User: The target is the bacterial regulatory protein TetR.

Target sequence: MNLMNSQKQSEPRERILEAADRLFYTEGVRATGTEKIMSVSEVAKATFYRHFPSKDDLVTAYLEYRDRSFFEYLDSPAPPEDIHEALARIERVVNRVDIIGCPFLRIASEYPDFDHPFHRIAVEHENKFLAYLINLLKPYAFDKKVVAAALLSVVDGGLTTRMLYGTSKEVPILSPAGAVLKSFQVARTQRRAG

Starting minibinder: MRRDDDDDDRRRRRRRFRRELREAAHDLSMKYNFVSRFYRDVIRKNDDPKAKEFATEELEELAKEFEKTMRFLERLLDRA

Backbone model:
């Protein structure tokens, strides 16, 4: 299949989600009303609410789409064989031309109440990503939770840098994440002896 | 004065072109995600090893085409 020759799906639900993905990601959820999404997606009000009974349902679908797409991309065409391959794929995602930061960190900032459902969805995404990293660290002897949290910080920091500078700044992930891994692998005695 | 207006027009056209490239990249990503999900569903749900192998190979080709096109858009953005 050639993606450049693929016909765009014109189903109303897909048009609504496509418009929402574009607008929520670039302009923010709070700033984007359903009327604007209806206009951009070219769907009637009745059709919109048949597919998404509320704005909250659409925001939830948007976040689910981004979450699933992220992990599917990292596992494409098959799960990475080790942490270094995963980090290389993550670096590619962070620097893709269509990626200007993390949608989950953004939604958490728009909804800072820890009990808000959208904030909880962002936390769930980050916890899934943490678990993904822990799983890839299974072959290592160090404290996998501590190291995975450090790697997550590198990735989230890179995404935040990407949000600030857009496509004008390529963000390293693999190199600083590699330094973190090396630091935890090398015993101080071995490091001083080497 | 006219040269200042021409420079402003050139800058506005460049900004619009860069925005259109990012929008095209968003559209491409969404198409890729929908199609790749179809192939992933075939791999997960089908019991035939040959069907799984075929879908895996198609997913690999799709991923290569996606990356090639995304890098092409990135090069256009760098030249704009």
């Amino acid at each position: 299949m050639n993606l450049m020759n693929s016909q765009k799906q014109s189903e109303p639900r897909e048009r609504i989600l496509e418009a929402a993905d574009r607008l929520f990601y670039t302009e923010g959820v709070r700033a984007t009303g359903t009327e604007k999404i209806m206009s951009v997606s070219e769907v009637a009000k009745a059709t919109f609410y048949r597919h998404f009974p509320s704005k909250d349902d659409l925001v939830t679908a948007y976040l689910e789409y981004r979450d699933r797409s992220f992990f599917e991309y990292l596992d494409s065409p098959a799960p990475p064989e080790d942490i270094h391959e995963a980090l290389a794929r993550i670096e590619r995602v962070v620097n893709r031309v269509d990626i200007i930061g993390c949608p989950f960190l953004r939604i958490a900032s728009e909804y800072p109440d820890f009990d808000h459902p959208f904030h909880r969805i962002a936390v769930e995404h980050e916890n899934k990503f943490l678990a993904y990293l822990i799983n890839l660290l299974k072959p290592y002897a160090f404290d996998k939770k501590v190291v995975a949290a450090a790697l997550l910080s590198v990735v989230d920091g890179g995404l935040t840098t990407r949000m600030l500078y857009g496509t004008s700044k390529e963000v390293p992930i693999l190199s600083p994440a590699g330094a973190v891994l090396k630091s935890f692998q090398v015993a101080r005695t071995q490091r001083r002896a080497g | 004065m006219r040269r200042d207006d021409d420079d402003d027009d050139r800058r506005r056209r460049r900004r619009r072109f860069r925005r259109e490239l990012r929008e095209a990249a968003h559209d491409l990503s969404m198409k890729y995600n929908f199609v790749s999900r179809f192939y992933r569903d075939v791999i997960r749900k089908n019991d035939d090893p040959k069907a799984k192998e075929f879908a895996t190979e198609e997913l690999e080709e799709l991923a290569k085409e996606f990356e090639k096109t995304m890098r092409f858009l990135e090069r256009l953005l760098d030249r704009a």

All structures and binding changes here are predictions, not measurements.

What happens when the binder takes phenylalanine 34 to lysine, arginine 37 to histidine, glutamate 65 to aspartate and methionine 70 to glutamate?

Reply: Predicted binding is greatly reduced, and the start remains the current lead. The mutant has no reliable bound model, so only the old contacts are known. Phe34 lies against target Glu14 and Tyr65, Arg37 pairs with target Glu72, and Met70 covers target Arg96, Val97 and Asp98. Glu65 only grazes the target. No single mutation can be blamed.

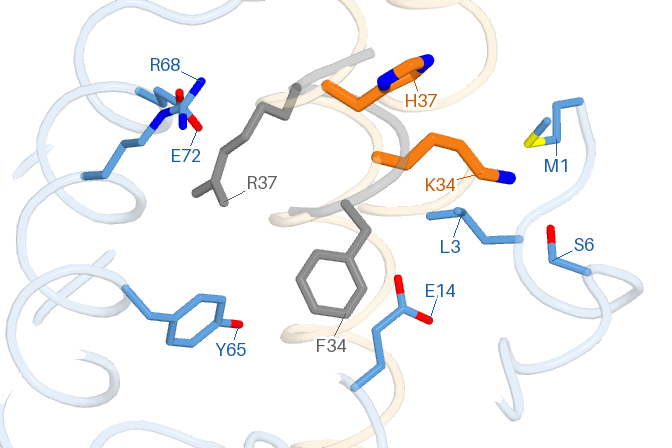
Arginine 37 to histidine and phenylalanine 34 to lysine, overlaid on the earlier pose near target Glu14, Tyr65, Arg68 and Glu72, with old side chains gray, new ones orange and target residues blue. The close-ups each come from a single predicted structure, whose polar contacts are dashed; only those that persist from model to model count as bonds in the text.

User: What about glutamate 23 to methionine?

Reply: It is predicted to be tolerated, with no real gain, so it is not kept. On the binder's first helix, Met23 rests against target Arg22, which the glutamate hardly reaches. Elsewhere, binder Arg40 loses its hydrogen bond to the backbone of target Asp75.

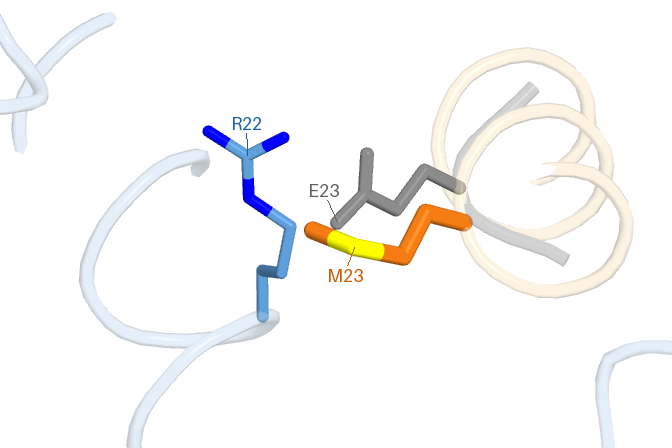
Glutamate 23 to methionine, beside target Arg22.

User: And glutamate 67 to tyrosine?

Reply: This is predicted to be highly damaging and is dropped. Glu67, on the second helix, hydrogen bonds to target Tyr73 and forms a salt bridge with target Arg92. Tyrosine is bulkier and uncharged, which probably explains why no convincing complex emerges.

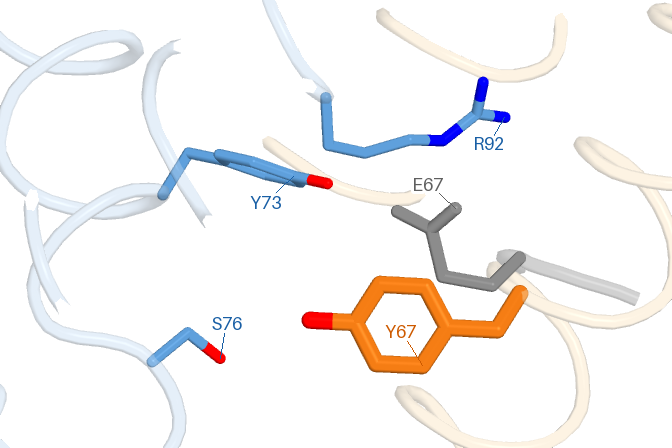
Glutamate 67 to tyrosine, overlaid on the earlier pose near target Tyr73 and Arg92.

User: How do tyrosine 32 to leucine and phenylalanine 66 to tyrosine fare together?

Reply: The design is predicted to bind far more weakly, and its placement is uncertain. In the current lead, which stands, Tyr32 touches target Leu3 and hydrogen bonds to target Ser76, while Phe66 sits against target Tyr73 and Arg96. One mutation removes a hydroxyl and a ring, and the other adds a hydroxyl. Either could matter.

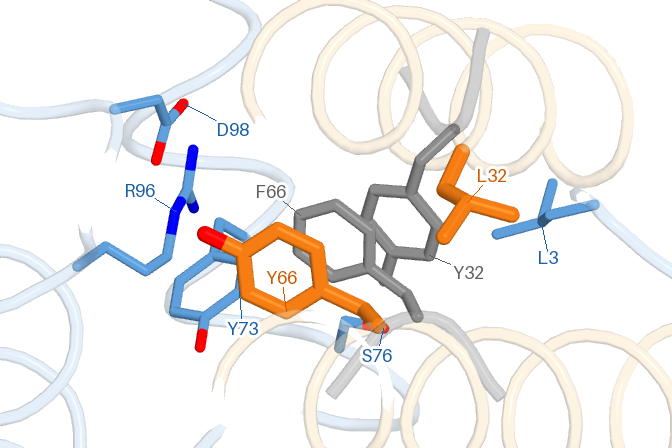
Tyrosine 32 to leucine and phenylalanine 66 to tyrosine, overlaid on the earlier pose near target Leu3, Tyr73, Ser76 and Arg96.

User: What does serine 29 to valine do?

Reply: The predicted effect is strongly negative, so serine stays. Ser29, on the first helix, hydrogen bonds to Arg96 and Asp98 in a target loop. The mutant cannot be placed with confidence, plausibly because valine brings a branched, nonpolar group to a spot suited to a small hydroxyl.

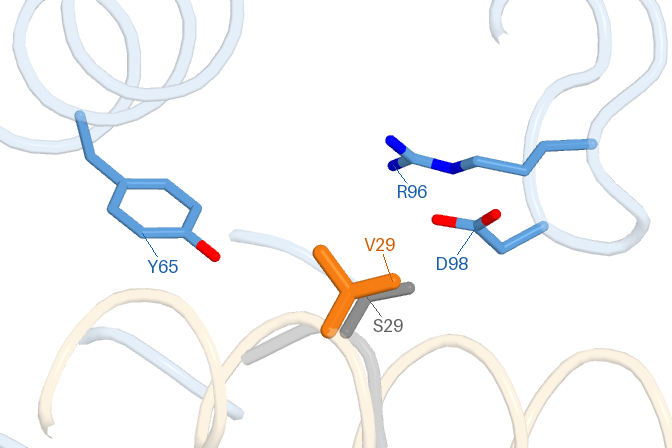
Serine 29 to valine, near target Arg96 and Asp98.

User: And arginine 37 to histidine by itself?

Reply: Predicted binding is improved, and this design becomes the current lead. Arg37 forms a salt bridge with target Glu72 but also sits near the positive charge of target Arg68. His37 gives up the bridge, keeps the packing on Arg68 and a hydrogen bond to target Ser69, and adds contact with target Tyr65 and a backbone hydrogen bond to Arg68. Binder Phe34 also reaches target Leu17. A mostly neutral ring probably helps by relieving repulsion while fitting closely.

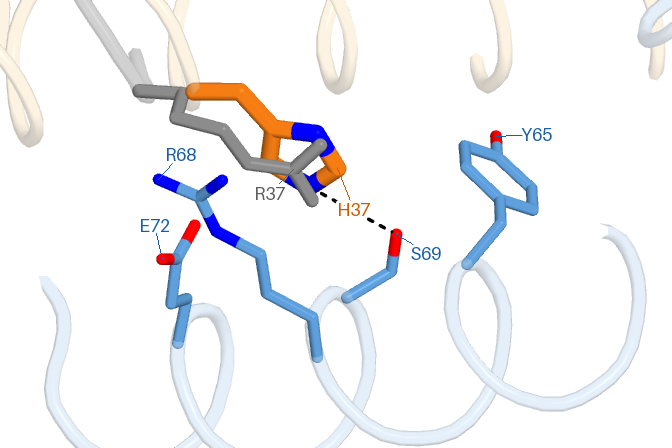
Arginine 37 to histidine, among target Tyr65, Arg68, Ser69 and Glu72.

User: What comes of asparagine 33 to aspartate, arginine 40 to tryptophan, phenylalanine 66 to methionine and leucine 77 to tryptophan?

Reply: Together they are predicted to be very damaging, and none is kept. In the current lead, Asn33 hydrogen bonds to target Tyr65, and Arg40 to the backbone of target Glu72 and Asp75. Phe66 meets target Leu3, Tyr73 and Arg96, and Leu77 meets target Val97 and Thr167. Added charge or bulk could upset these contacts, but there is no trustworthy model to show it.

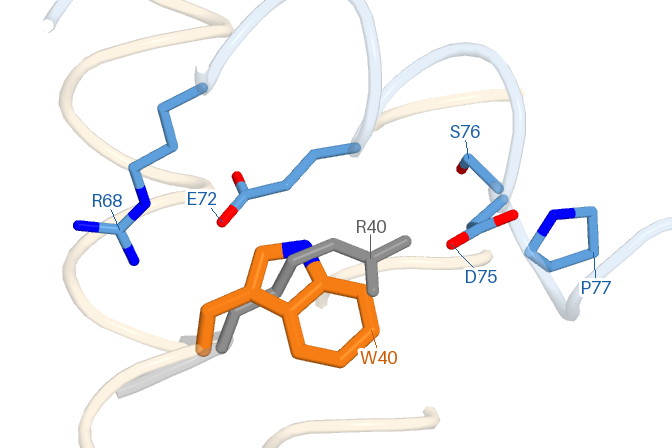
Arginine 40 to tryptophan, overlaid on the earlier pose near target Glu72 and Asp75.

User: How about methionine 30 to phenylalanine?

Reply: Predicted binding is essentially unchanged, so the current lead holds. The ring keeps methionine's contacts with target Glu18, Asp21 and Tyr65 and extends to Glu14 and Leu17, while binder Lys31 gains a salt bridge with Glu18. However, binder Phe34 loses Leu17 and Tyr65, and binder Arg40 loses its bond to target Asp75. The two rings may be competing for one surface.

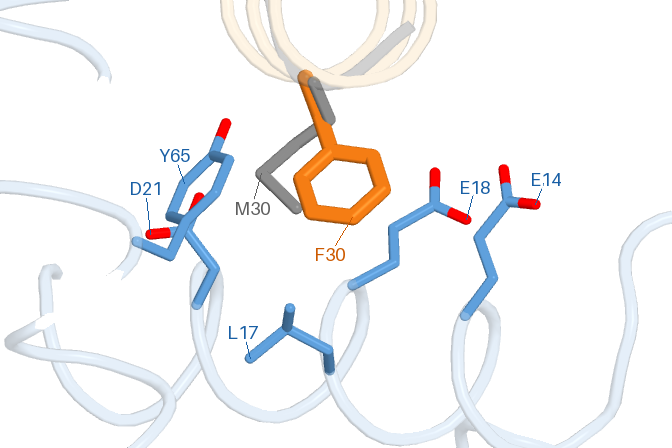
Methionine 30 to phenylalanine, against target Glu14, Leu17, Glu18, Asp21 and Tyr65.

User: What about lysine 31 to glycine, phenylalanine 34 to lysine, threonine 69 to glycine and arginine 71 to alanine?

Reply: This design is predicted to bind more weakly and is set aside. Lys34 makes a salt bridge with target Glu14 but lacks the ring's contacts with target Leu17, Glu18 and Tyr65. Ala71 sheds both packing and a like-charge encounter with target Arg92. Gly31 loses faint contacts, and position 69 has no lasting ones either way. Lost packing or helices loosened by glycine could be responsible.

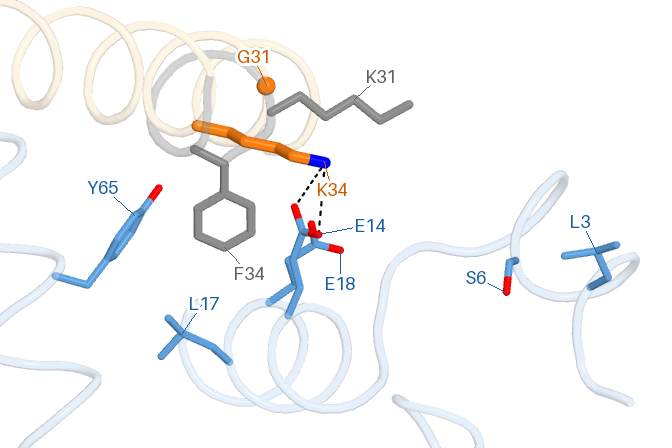
Phenylalanine 34 to lysine and lysine 31 to glycine, near target Leu3, Glu14, Leu17 and Tyr65.

User: And alanine 25 to lysine, aspartate 41 to serine, glutamate 65 to tryptophan and leucine 77 to isoleucine?

Reply: Predicted binding falls sharply, with no dependable complex, so all are discarded. Serine cannot reproduce the salt bridge from Asp41 to target Arg68. Lysine might crowd target Val97 and Asp98, which Ala25 just brushes, and isoleucine reshapes the side chain facing target Val97 and Thr167. Glu65 is peripheral. The cause remains unresolved.

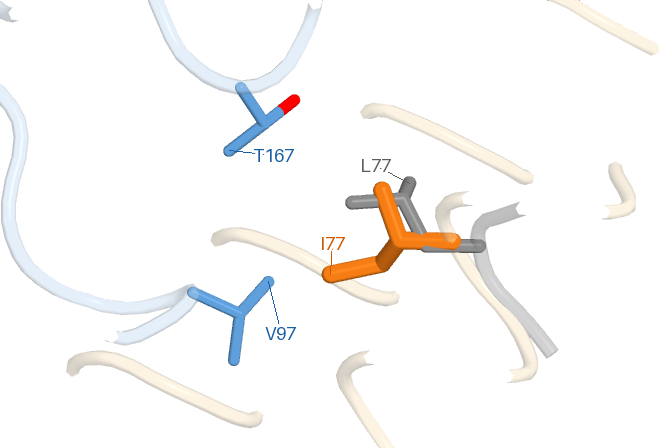
Leucine 77 to isoleucine, overlaid on the earlier pose near target Val97 and Thr167.

User: What follows from arginine 18 to glutamine, lysine 31 to arginine, arginine 40 to proline and methionine 70 to valine?

Reply: The predicted effect is severely negative, and the current lead is retained. Binder Arg18 and Lys31 scarcely meet the target, but Arg40 bonds to its backbone and Met70 lies on its Arg96 and Val97. Proline could disrupt the first helix, and valine has less reach than methionine. Without a credible bound model, both are conjectures.

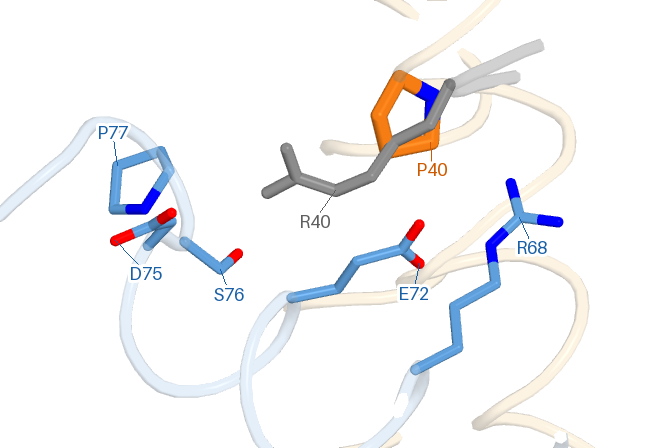
Arginine 40 to proline, overlaid on the earlier pose near target Glu72 and Asp75.

User: What does phenylalanine 34 to histidine do alone?

Reply: It is predicted to be damaging and is not adopted. Phe34 spans target Glu14, Leu17, Glu18 and Tyr65, whereas His34 touches only Glu14. Binder His37 gains a hydrogen bond to target Glu72, apparently too little to compensate. With methionine at binder position 30, this patch seems to prefer the larger, more hydrophobic ring.

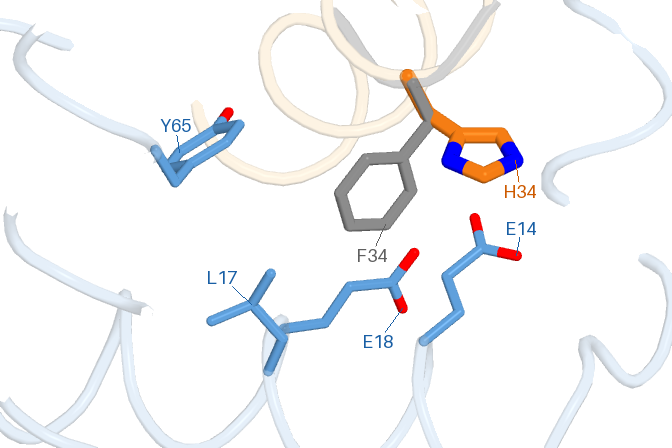
Phenylalanine 34 to histidine, near target Glu14, Leu17, Glu18 and Tyr65.

User: How about glutamate 67 to leucine with glutamate 74 to leucine?

Reply: Predicted binding is drastically reduced, so both glutamates stay. Each forms a salt bridge with target Arg92. Glu67 also hydrogen bonds to target Tyr73, and Glu74 to the backbone of target Val97. Leucine can do none of this, and no reliable arrangement is found. As with tyrosine at 67, losing acidic partners for Arg92 is a likely cause.

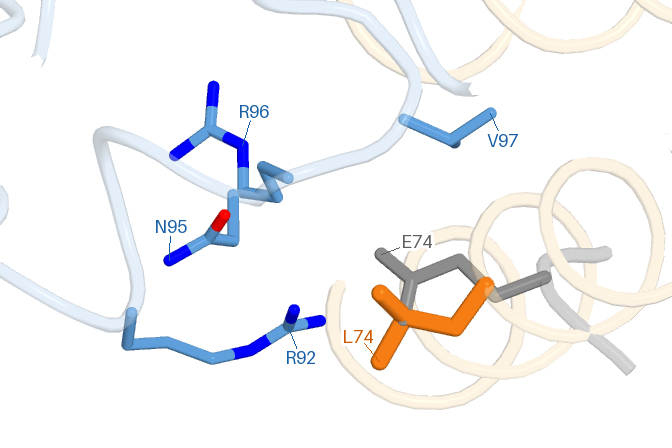
Glutamate 74 to leucine, overlaid on the earlier pose near target Arg92 and Val97.

User: And threonine 69 to glycine with methionine 70 to glutamine?

Reply: The pair is predicted to be tolerated, without displacing the current lead. Position 69 again makes no persistent contact. Gln70 stays against target Arg96 but leaves target Val97, which binder Arg22 and Ala25 now touch, and binder Glu74 loses its hydrogen bond there. A flexible, uncharged side chain of similar length seems an adequate substitute for methionine.

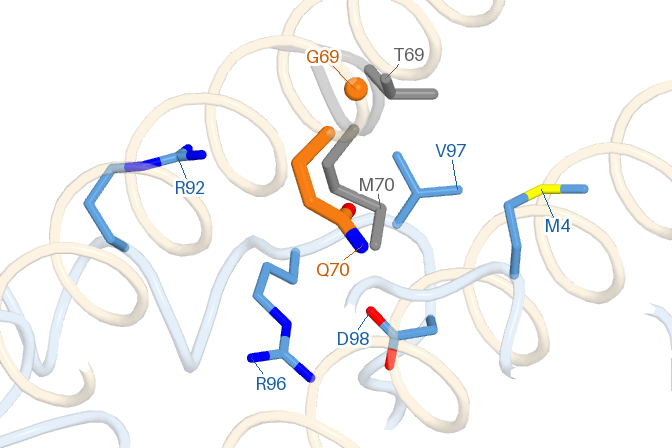
Methionine 70 to glutamine and threonine 69 to glycine, near target Arg96 and Val97.

User: What about histidine 26 to phenylalanine with phenylalanine 66 to tyrosine?

Reply: Weaker binding is predicted, and neither is carried forward. Phe26 lies against target Asp21, Arg22 and Tyr25 but loses histidine's hydrogen bond to Asp21. Tyr66 keeps target Leu3 and Tyr73 and trades packing on target Arg96 for a hydrogen bond. Both designs containing Tyr66 fare worse, though neither isolates it.

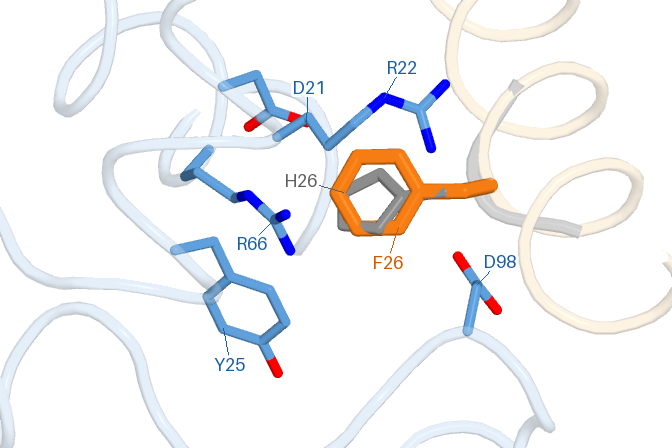
Histidine 26 to phenylalanine, near target Asp21, Arg22 and Tyr25.

User: What happens with alanine 25 to histidine, methionine 30 to isoleucine, tyrosine 32 to valine and methionine 70 to tyrosine?

Reply: The combination is predicted to be extremely damaging and is dropped, with no convincing model to inspect. It adds bulk at binder positions 25 and 70, both near target Val97. It also puts short, branched side chains where Met30 reaches target Glu18, Asp21 and Tyr65 and where Tyr32 meets target Leu3. Crowding and lost reach are both plausible.

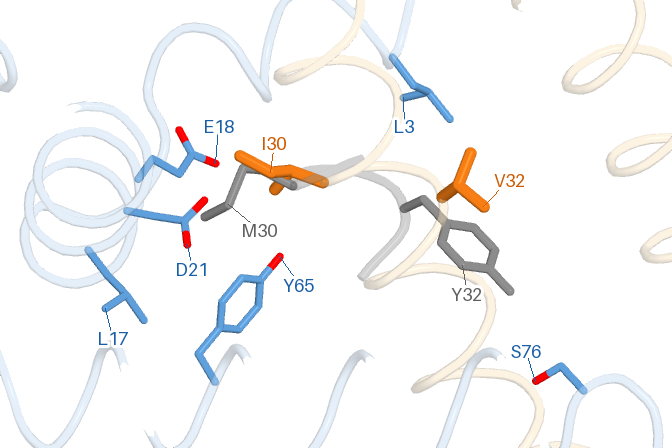
Methionine 30 to isoleucine and tyrosine 32 to valine, overlaid on the earlier pose near target Leu3, Glu18, Asp21 and Tyr65.

User: And arginine 40 to histidine with alanine 63 to histidine?

Reply: This design is predicted to bind more tightly and becomes the current lead. His40 keeps the hydrogen bond to target Glu72's backbone, swaps the one to target Asp75 for packing, and bonds to target Ser76. Ala63 hardly reaches Ser76, whereas His63 rests on it and on target Tyr73. Binder Arg44 gains a salt bridge with Glu72, and binder Leu59 meets target Pro77. The rings seem to fill out this area, though their contributions cannot be separated.

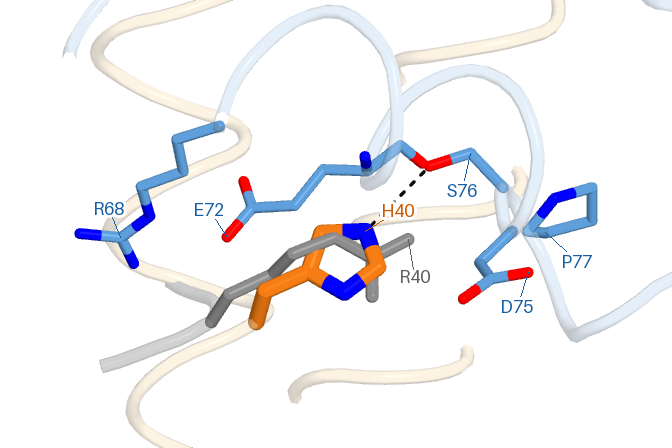
Arginine 40 to histidine, near target Glu72, Asp75 and Ser76.

User: What about glutamate 23 to methionine, aspartate 27 to histidine, methionine 30 to phenylalanine and phenylalanine 34 to lysine?

Reply: The set is predicted to be advantageous, giving a new current lead. Met23 settles against target Arg22, and His27 hydrogen bonds to target Glu18, where aspartate has only faint contacts nearby. Binder His26 gains packing on target Asp21 and a bond to target Arg22's backbone. Lys34 retains only target Glu14, but Phe30 covers target Leu17, Glu18 and Tyr65. Phe30 may be taking over the role of Phe34, which would explain why losing that ring is acceptable here, though no individual mutation can be credited.

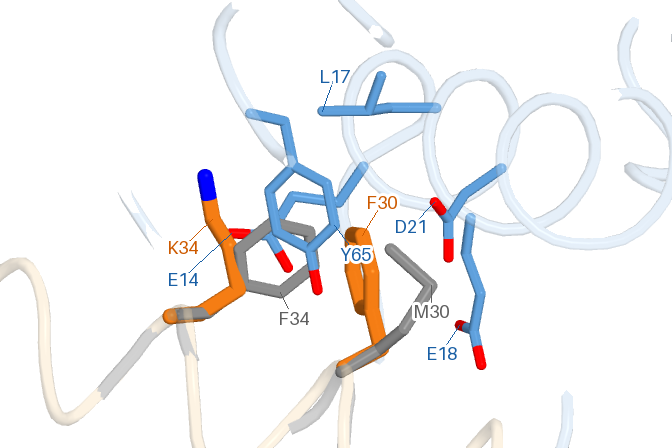
Methionine 30 to phenylalanine and phenylalanine 34 to lysine, near target Glu14, Leu17, Glu18 and Tyr65.

User: Which design is best overall?

Reply: That one, which is predicted to bind far more tightly than the start, with a confidently modelled interface. It carries Met23, His27, Phe30, Lys34, His37, His40 and His63.

Final sequence: MRRDDDDDDRRRRRRRFRRELRMAAHHLSFKYNKVSHFYHDVIRKNDDPKAKEFATEELEELHKEFEKTMRFLERLLDRA

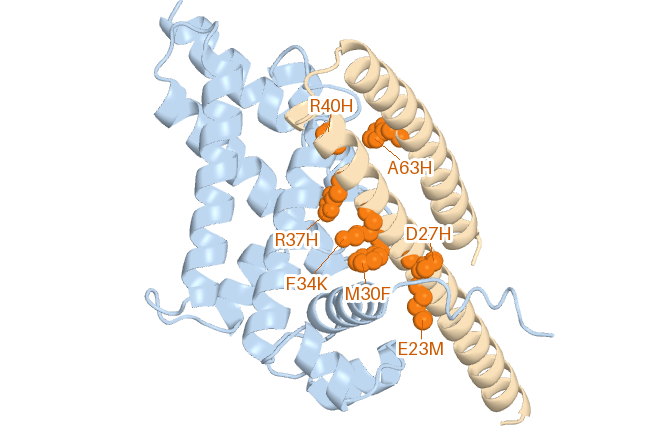
The whole final complex, with the target pale blue, the binder pale orange and side chains that differ from the start as orange spheres.

User: What does this target want from a binder?

Reply: On the first helix, the predictions favor a small hydroxyl at 29 for target Arg96 and Asp98, histidine at 37 beside target Arg68, and a phenylalanine at 30 or 34 over target Leu17 and Tyr65. On the second, they favor glutamate at 67, and probably 74, for target Arg92, with a flexible, uncharged side chain at 70.

Support is less direct for histidines at 26 and 27 facing target Asp21 and Glu18, and at 40 and 63 around target Ser76. The same goes for keeping binder Tyr32, Asn33, Asp41 and Phe66, which change only in groups.

The predictions argue against nonpolar replacements for binder Ser29 or Glu67, a positive charge at 37, and removing the phenylalanine at 34 without another to cover its patch.